# Tuning a minibinder against Kaistia MutT

The target is the DNA mismatch repair protein MutT from Kaistia.

Target sequence: MSVIRKNKVVLYATWRGKLLVFREPDFPEYGIQVPGGTMEAGETPVEAARREFSEETGLTAPAVMTLLGEREYRYAPPGGPERQHRRWFFHLALEGEFAESWEQMEMHPDSGGPPIRFALSWLDLPLGEALFGELDAMLDSLPALETAS

Starting binder sequence: MKEIDKIEDRIDLFLEYNFDEPDNKKLKEKFEKLFAQILKVLGDLIKEKFEEFKKEYSGKAKEFDDEFRNKVRELLKEALELIKEKKEEELKQ

Predicted starting complex, target first:
Amino acid sequence: MSVIRKNKVVLYATWRGKLLVFREPDFPEYGIQVPGGTMEAGETPVEAARREFSEETGLTAPAVMTLLGEREYRYAPPGGPERQHRRWFFHLALEGEFAESWEQMEMHPDSGGPPIRFALSWLDLPLGEALFGELDAMLDSLPALETAS
Amino acid sequence: MKEIDKIEDRIDLFLEYNFDEPDNKKLKEKFEKLFAQILKVLGDLIKEKFEEFKKEYSGKAKEFDDEFRNKVRELLKEALELIKEKKEEELKQ
Repeated sequence: MSVIRKNKVVLYATWRGKLLVFREPDFPEYGIQVPGGTMEAGETPVEAARREFSEETGLTAPAVMTLLGEREYRYAPPGGPERQHRRWFFHLALEGEFAESWEQMEMHPDSGGPPIRFALSWLDLPLGEALFGELDAMLDSLPALETAS
Repeated sequence: MKEIDKIEDRIDLFLEYNFDEPDNKKLKEKFEKLFAQILKVLGDLIKEKFEEFKKEYSGKAKEFDDEFRNKVRELLKEALELIKEKKEEELKQ
């Protein structure tokens, strides 16, 4: 019985007591997510975290990213083999000034077809709602956050 | 290839969450956005299948029924098989 395995990074970027999240306006059923994605061959988790953060947010990751831990996430899509994702959770403490919201495009087709739109924004911590796909699994592991103003 | 892993995930999510959408026009619009990305990643491997699908269903914001949804589902499953084959080829290199 084959199982498809992937190594993924999940990024908790915090700023002034808030968590950076995104929604997909074209796919509201996916709810609220955080930046992340699949590690490439030969990447360390830190390298993947830095790359995925830039790609999905348009921001530059801080020099220090703290590994919070690892979790396994399993699911089986209809008619497909089981998926097993090993997730590496990082905390990125952001400094500076950021917009309240912005849009990022991912997977721009060269043919000019519609990209996937990510609508970025900030949610106050602690969250009052769940994240998609157990992405909130390690929020309790975040250090105490300062709400600077 | 990072793009092939990303498209695999998006196909999985589409199969899991989007076939409960009751509005066929809305489902078709979401599928077309996904398939533009599938075509970018899989290119020639799936291009013929997509063109056949496009001929049958293009321009008709559709009053299809279970047949349309089944065709979308089958095309996505075929894309997953092509992804599996492409990953196996890259692993042998």

All structures and outcomes here are computed predictions, and none has been tested in the lab.

## 1. D12E, Y17H, K30R, K77F

Is binding preserved, improved or reduced following the binder changes D12E, Y17H, K30R and K77F?

Prediction: Improved. This design becomes the parent, the base for further changes.

On helix 4, K77 only grazes target P78, whereas F77 lies against the target's P77, G79 and G80, a plausible seat for a flat ring. On helix 1, E12 keeps the salt bridge to target R83 and trades a hydrogen bond with target Y75 for a bridge to target K6. H17 still touches target Y30 and F132, and R30 still pairs with target E29. No single change can claim the gain.

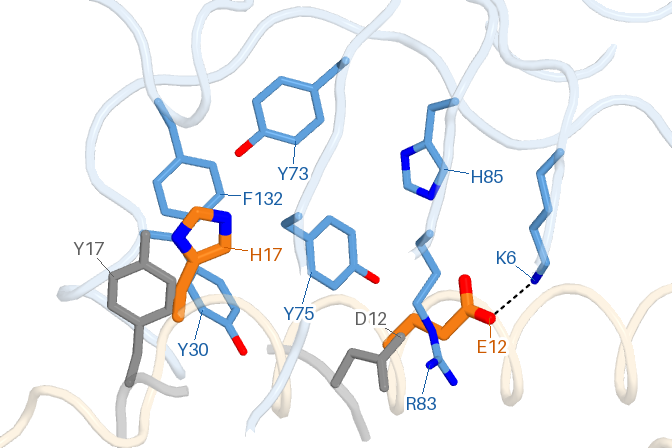
D12E and Y17H (old side chains gray, new ones orange) with target K6, Y30, R83 and F132 (blue). In every panel, a dashed line is a polar contact in that particular model; a bond that most other predictions lack is treated as absent in the text.

## 2. E16Q, N18T, R30K, K40S

Do E16Q, N18T, R30K and K40S damage the interface?

Prediction: Yes, binding likely suffers, so the parent stays.

K40 reaches from helix 2 to hydrogen bond with the target backbone at M107 and H108, while the short serine only skims target S111 to G113. Q16, T18 and K30 keep their predecessors' polar contacts, so the lost reach at 40 or the lost charge at 16 may be responsible.

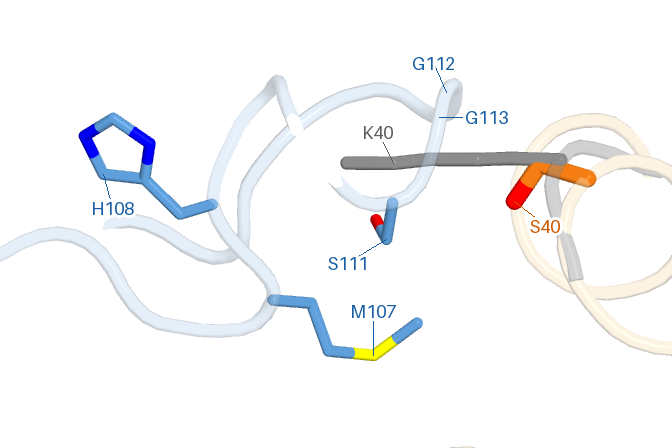
K40S with target M107, H108 and S111 to G113.

## 3. E8H, N18V, R73V

Do E8H, N18V and R73V help or hurt?

Prediction: They hurt badly, and the parent stays.

In the parent, E8 forms a salt bridge with target K6, N18 hydrogen bonds to target Y30, and R73 leans on target P78. The variant cannot be placed reliably, so its contacts are unknown, but histidine lacks the negative charge and a valine side chain cannot hydrogen bond.

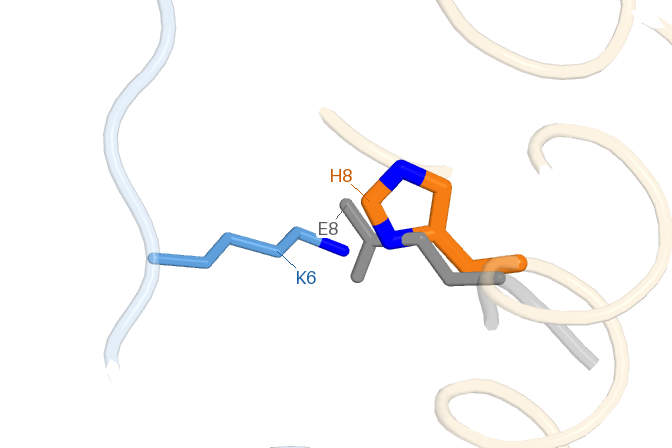
E8H overlaid on the parent's pose, beside target K6.

## 4. E8K, E16D, K33E, F77Y

Is the variant with E8K, E16D, K33E and F77Y expected to bind more strongly?

Prediction: No, it appears to bind far more weakly and is dropped.

No dependable complex emerges. The charge reversals probably turn attraction into repulsion, since the parent's E8 pairs with target K6 and its K33 with target D26. E16D also shortens the reach to target Y73, and F77Y adds a hydroxyl by the target's P77 to G80 loop.

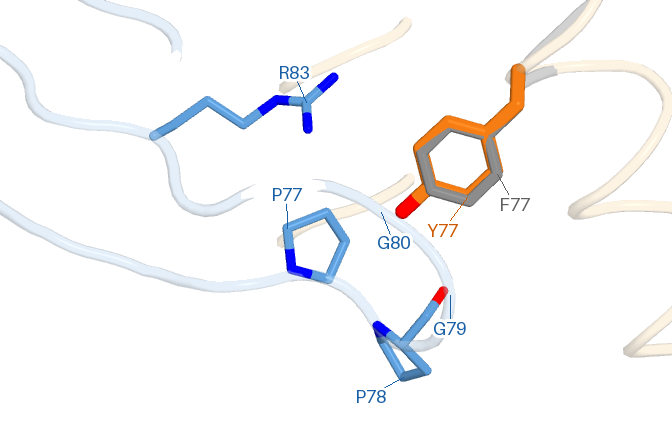
F77Y overlaid on the parent's pose, with target P77 to G80 and R83.

## 5. F14T, L15F, F77D

Is binding preserved, improved or reduced after F14T, L15F and F77D?

Prediction: Greatly reduced, so the parent stands.

The binder gives up the rings that rest on target F27 (F14) and the proline and glycine loop (F77), while L15, which just brushes target P77, grows bulkier. Lost nonpolar contact is a likely cause, though the variant's position is uncertain.

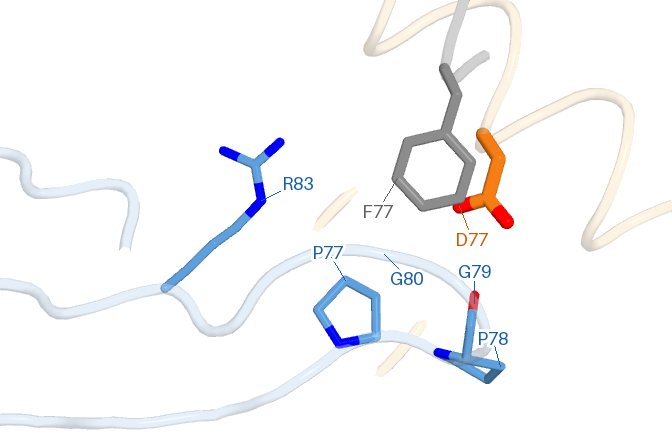
F77D with target P77 to G80 and R83.

## 6. R10K, L13F, E16D, R73K

Would R10K, L13F, E16D and R73K harm the interface?

Prediction: Yes, binding likely suffers severely, and none is kept.

Each swap stays within its chemical class, yet the binder finds no convincing placement. In the parent, R10 pairs with target E24, L13 nestles against target Y30 and F132, E16 hydrogen bonds to target Y73, and R73 meets target P78. Size and reach may matter as much as class.

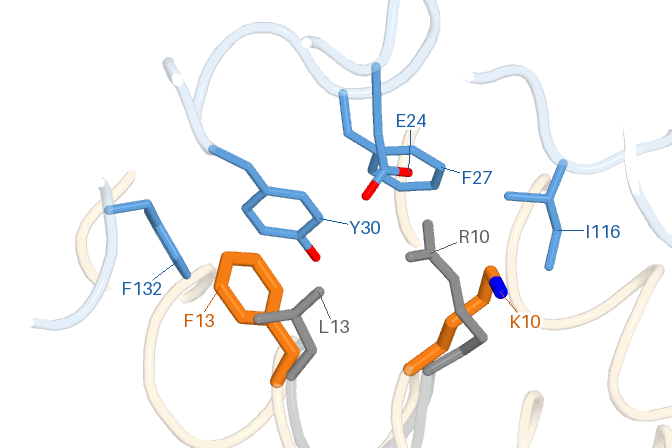
R10K and L13F overlaid on the parent's pose, with target E24, Y30, I116 and F132.

## 7. K6R, E8I, E12K

Does combining K6R, E8I and E12K help or hurt?

Prediction: It hurts a great deal, and the parent remains.

Binder K6 sits among target E52, E55, E56 and E106, where arginine keeps the charge but alters the shape. E8I and E12K remove acids that pair with target K6, and K12 may also repel target R83. With no trustworthy structure, these effects cannot be separated.

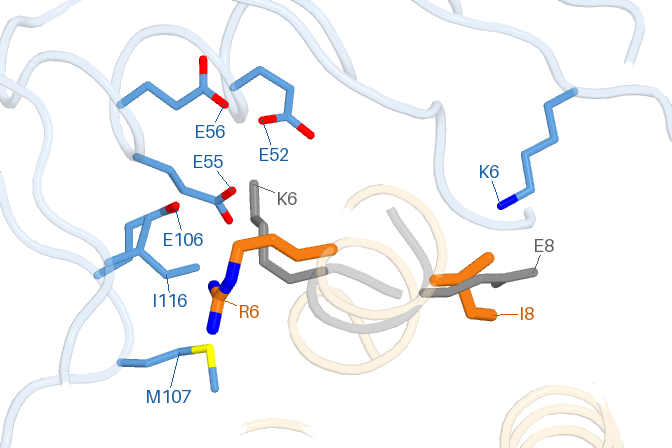
K6R and E8I overlaid on the parent's pose, with target K6, E52, E55, E56 and E106.

## 8. E12M, K33E, K40H, L80F

Is the design with E12M, K33E, K40H and L80F predicted to bind more strongly?

Prediction: No, it appears weaker and is set aside.

The binder settles in a different pose. M12 touches target Y73, Y75, R83 and H85, F80 meets target R83, and H40 lies by target F27 and E29. These contacts apparently fail to repay the salt bridges lost at 12 and 33 and the hydrogen bonds lost at 40.

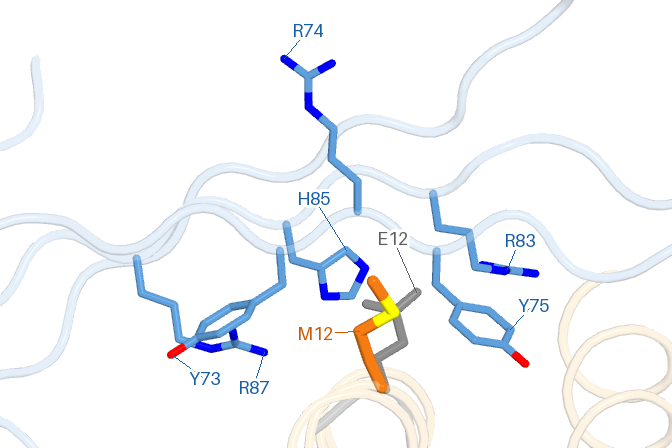
E12M with target Y73, Y75, R83 and H85, the parent overlaid on the new pose.

## 9. E12R, E16D, K40S, L80K

Do E12R, E16D, K40S and L80K leave binding preserved, improved or reduced?

Prediction: Sharply reduced, so the parent stays.

The complex is too uncertain to read, but R12 and K80 would both bring positive charge toward target R83, formerly E12's partner. The shorter side chains at 16 and 40 may also forfeit their hydrogen bonds.

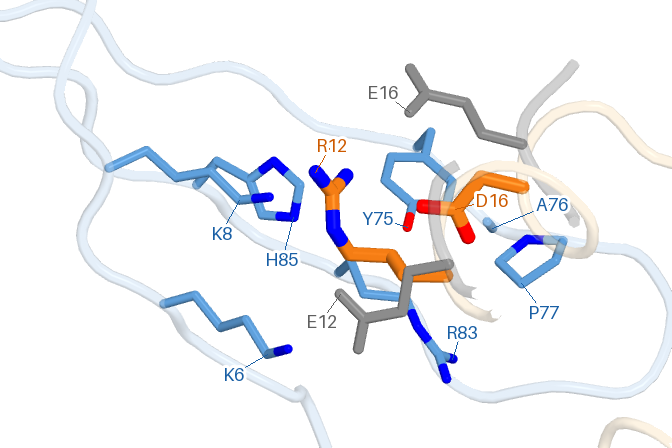
E12R and E16D overlaid on the parent's pose, with target K6, K8, Y75 and R83.

## 10. K2E, R10K, L15A

Do K2E, R10K and L15A damage the interface?

Prediction: No, binding likely holds. With no gain, the parent stays.

K10 loses the salt bridge to target E24 but still touches target I116, and A15 gives up only a glancing contact. E2 sits near target E40 and E55 despite their like charge. Tolerance of R10K here suggests that it does not by itself explain design 6.

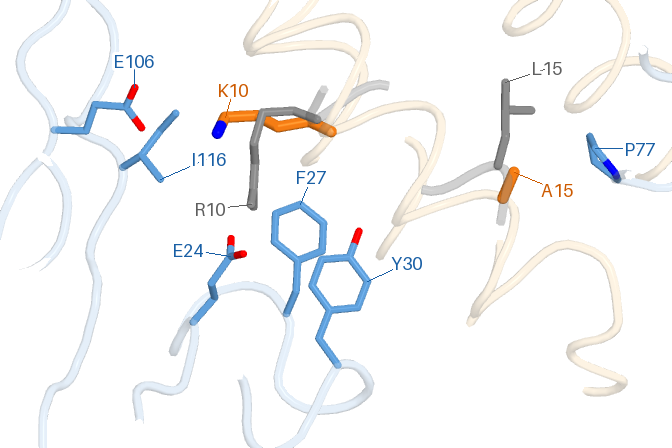
R10K and L15A with target E24, P77 and I116.

## 11. D5Q, E21I, K33I

Do D5Q, E21I and K33I help or hurt?

Prediction: They help, and this design becomes the parent.

D5 sits close to the like charge of target E40, whereas neutral Q5 rests on target T38. In a binder loop, E21 has no stable partner, but I21 meets target E29. I33 exchanges lysine's polar bonds to target D26 for close contact with target D26 and F27. Less repulsion and snugger packing may both contribute.

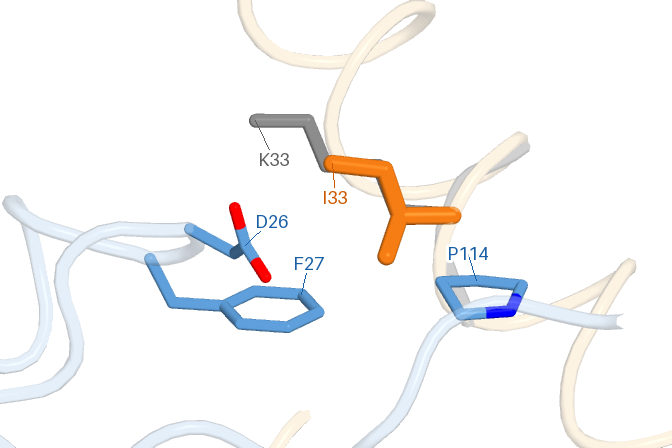
K33I with target D26, F27 and P114.

## 12. K6L, F14D, L80E

Is the variant with K6L, F14D and L80E expected to bind more strongly?

Prediction: No, it appears far weaker and is discarded.

Leucine cannot replace binder K6's salt bridges to target E52, E55 and E106, and D14 puts a charge where a ring meets target F27. L80 hardly reaches target R83, making it a lesser suspect, though there is no reliable complex to check.

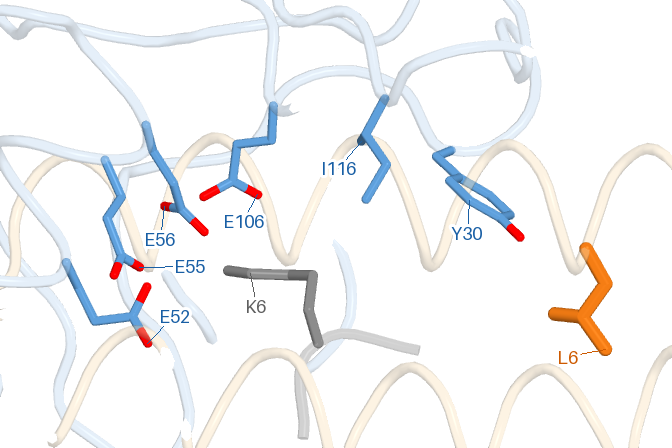
K6L overlaid on the parent's pose, with target E52, E55, E106 and I116.

## 13. K2Y, R10H, H17V, F77N

Is binding preserved, improved or reduced following K2Y, R10H, H17V and F77N?

Prediction: Greatly reduced, and the parent stands.

The binder's placement becomes unclear. The parent's K2 and R10 pair with target E40 and E24, while H17 touches target Y30 and F132 and F77 covers the target's P77 loop. Losing charges and rings together probably costs too much.

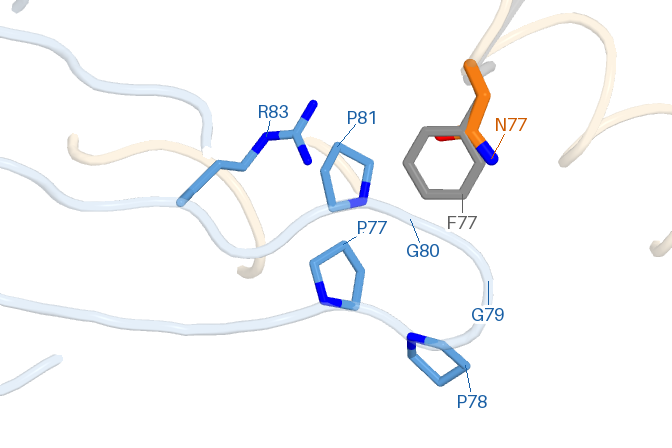
F77N overlaid on the parent's pose, with target P77 to P81 and R83.

## 14. E3Q, D9Q, K84R

Would E3Q, D9Q and K84R harm the interface?

Prediction: No, binding likely stays about level. The parent is retained.

Binder positions 3 and 84 make no lasting contact before or after. D9 bridges to target K6 and K8 and hydrogen bonds to target T38, while Q9 simply rests against that threonine. The contacts do not explain why this costs so little.

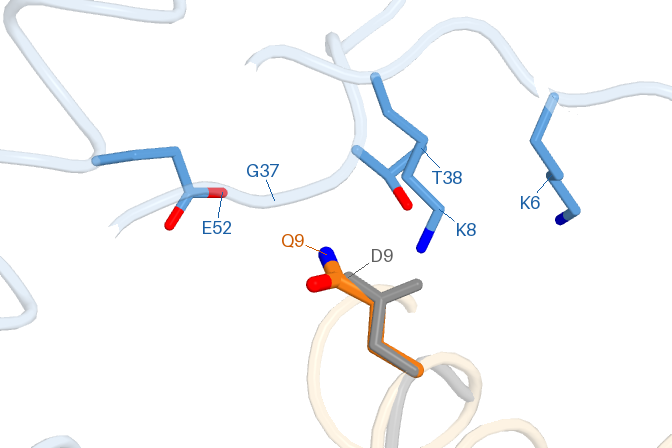
D9Q with target K6, K8, T38 and E52.

## 15. L13I, L34Y, F77L

Does combining L13I, L34Y and F77L help or hurt?

Prediction: It hurts substantially, so none carries forward.

I13 still touches target Y30, and Y34 firms up a faint contact with target F27. However, L77 keeps only target G80, losing target P77 and G79, and binder F14 parts from target F27. The missing ring at 77 may matter, as may rearrangement around the new tyrosine.

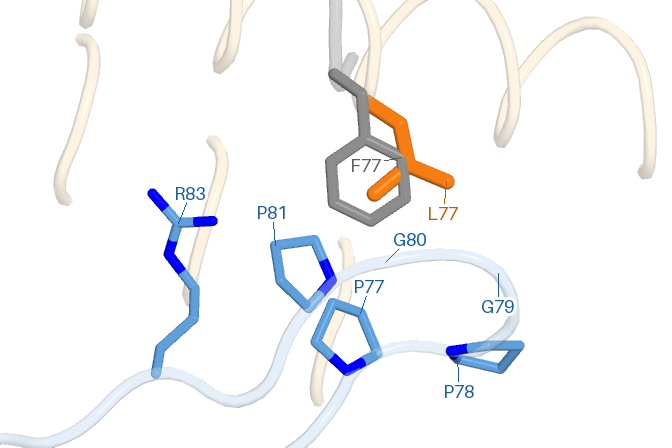
F77L with target P77 to P81 and R83.

## 16. K6Q, E8L, K26R

Is the design with K6Q, E8L and K26R predicted to bind more strongly?

Prediction: No, it appears much weaker, and the parent stays.

No clear binding mode emerges. Q6 lacks the charge that suits the target's glutamate cluster, and L8 cannot pair with target K6. These losses seem likelier causes than K26R, since K26 merely grazes target E29.

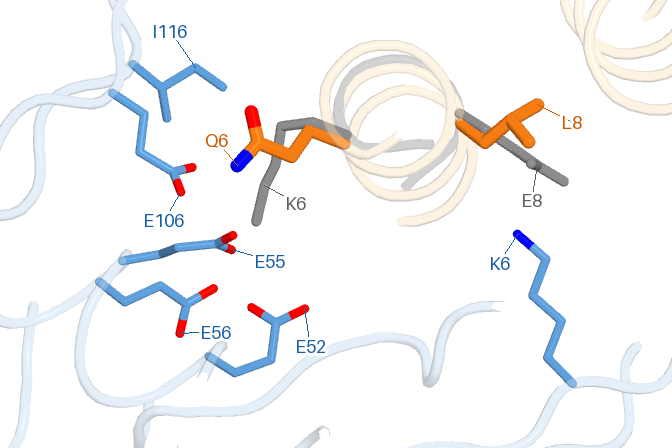
K6Q and E8L overlaid on the parent's pose, with target K6, E52, E55 and E106.

## 17. E3L, L13N, H17R, F77I

Is binding preserved, improved or reduced after E3L, L13N, H17R and F77I?

Prediction: Heavily reduced, and the design is dropped.

L3 gains contact with target M107, and R17 adds hydrogen bonds to target Q33 and the backbone of target Y30. But N13 scarcely reaches that tyrosine, and I77 only brushes target G80 and P81. The nonpolar contact lost at 13 and 77 plausibly outweighs the additions.

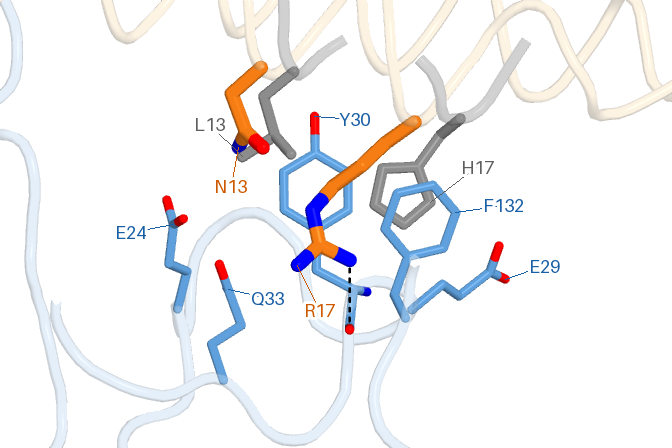
H17R and L13N with target E24, Y30, Q33 and F132.

## 18. K2R, F19E, D20N

Do K2R, F19E and D20N damage the interface?

Prediction: No, they likely benefit binding, and all are kept.

R2 still touches target E40 but moves its salt bridge to target E55. Neither F19 nor D20 has a steady partner, whereas E19 meets target P78 and N20 skims target E29 and F132. Binder R73 also gains a hydrogen bond to the backbone of target P78. Any of these could contribute.

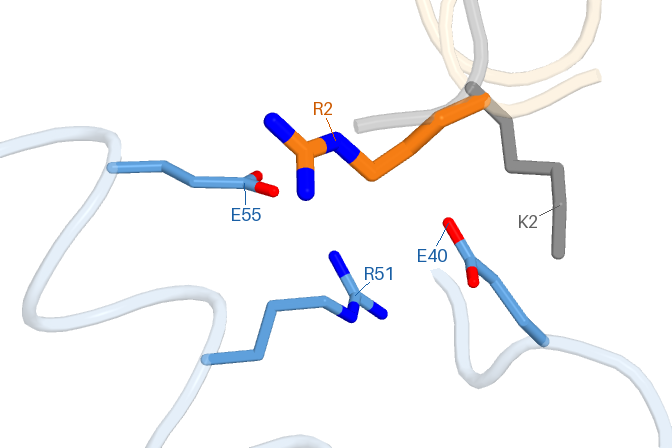
K2R with target E40, R51 and E55.

## What this target wants from a binder

Design 18 is the best overall, predicted to be far better than the start. It combines the changes from designs 1, 11 and 18.

Final binder sequence: MREIQKIEDRIELFLEHNENIPDNKKLKERFEILFAQILKVLGDLIKEKFEEFKKEYSGKAKEFDDEFRNKVRELLFEALELIKEKKEEELKQ

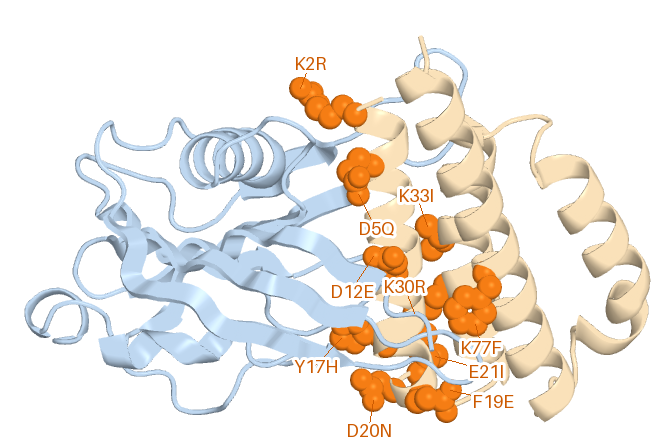
The final complex, with the target pale blue, the binder pale orange and side chains that differ from the start as orange spheres.

Because changes come in groups, each position's preference is an inference. On helix 1, the predictions favor matched charges: lysine at 6 for target E52, E55 and E106, and glutamates at 8 and 12 for the basic patch at target K6 and R83. Glutamate at 16 reaches target Y73. Binder positions 2, 9 and 15 seem more forgiving, and 10 accepts lysine.

They also favor closely fitting side chains: L13 and H17 against target Y30, phenylalanine at 14 nearby, and F77 across target P77, G79 and G80. Along target D26 to E29, the best design places I21, R30 and I33.

The predictions argue against replacing binder K6 or E8, putting a positive charge at 12, shortening 16 to aspartate, or swapping out L13, F14 or F77. Every design that includes such a change is predicted to bind far more weakly than its parent.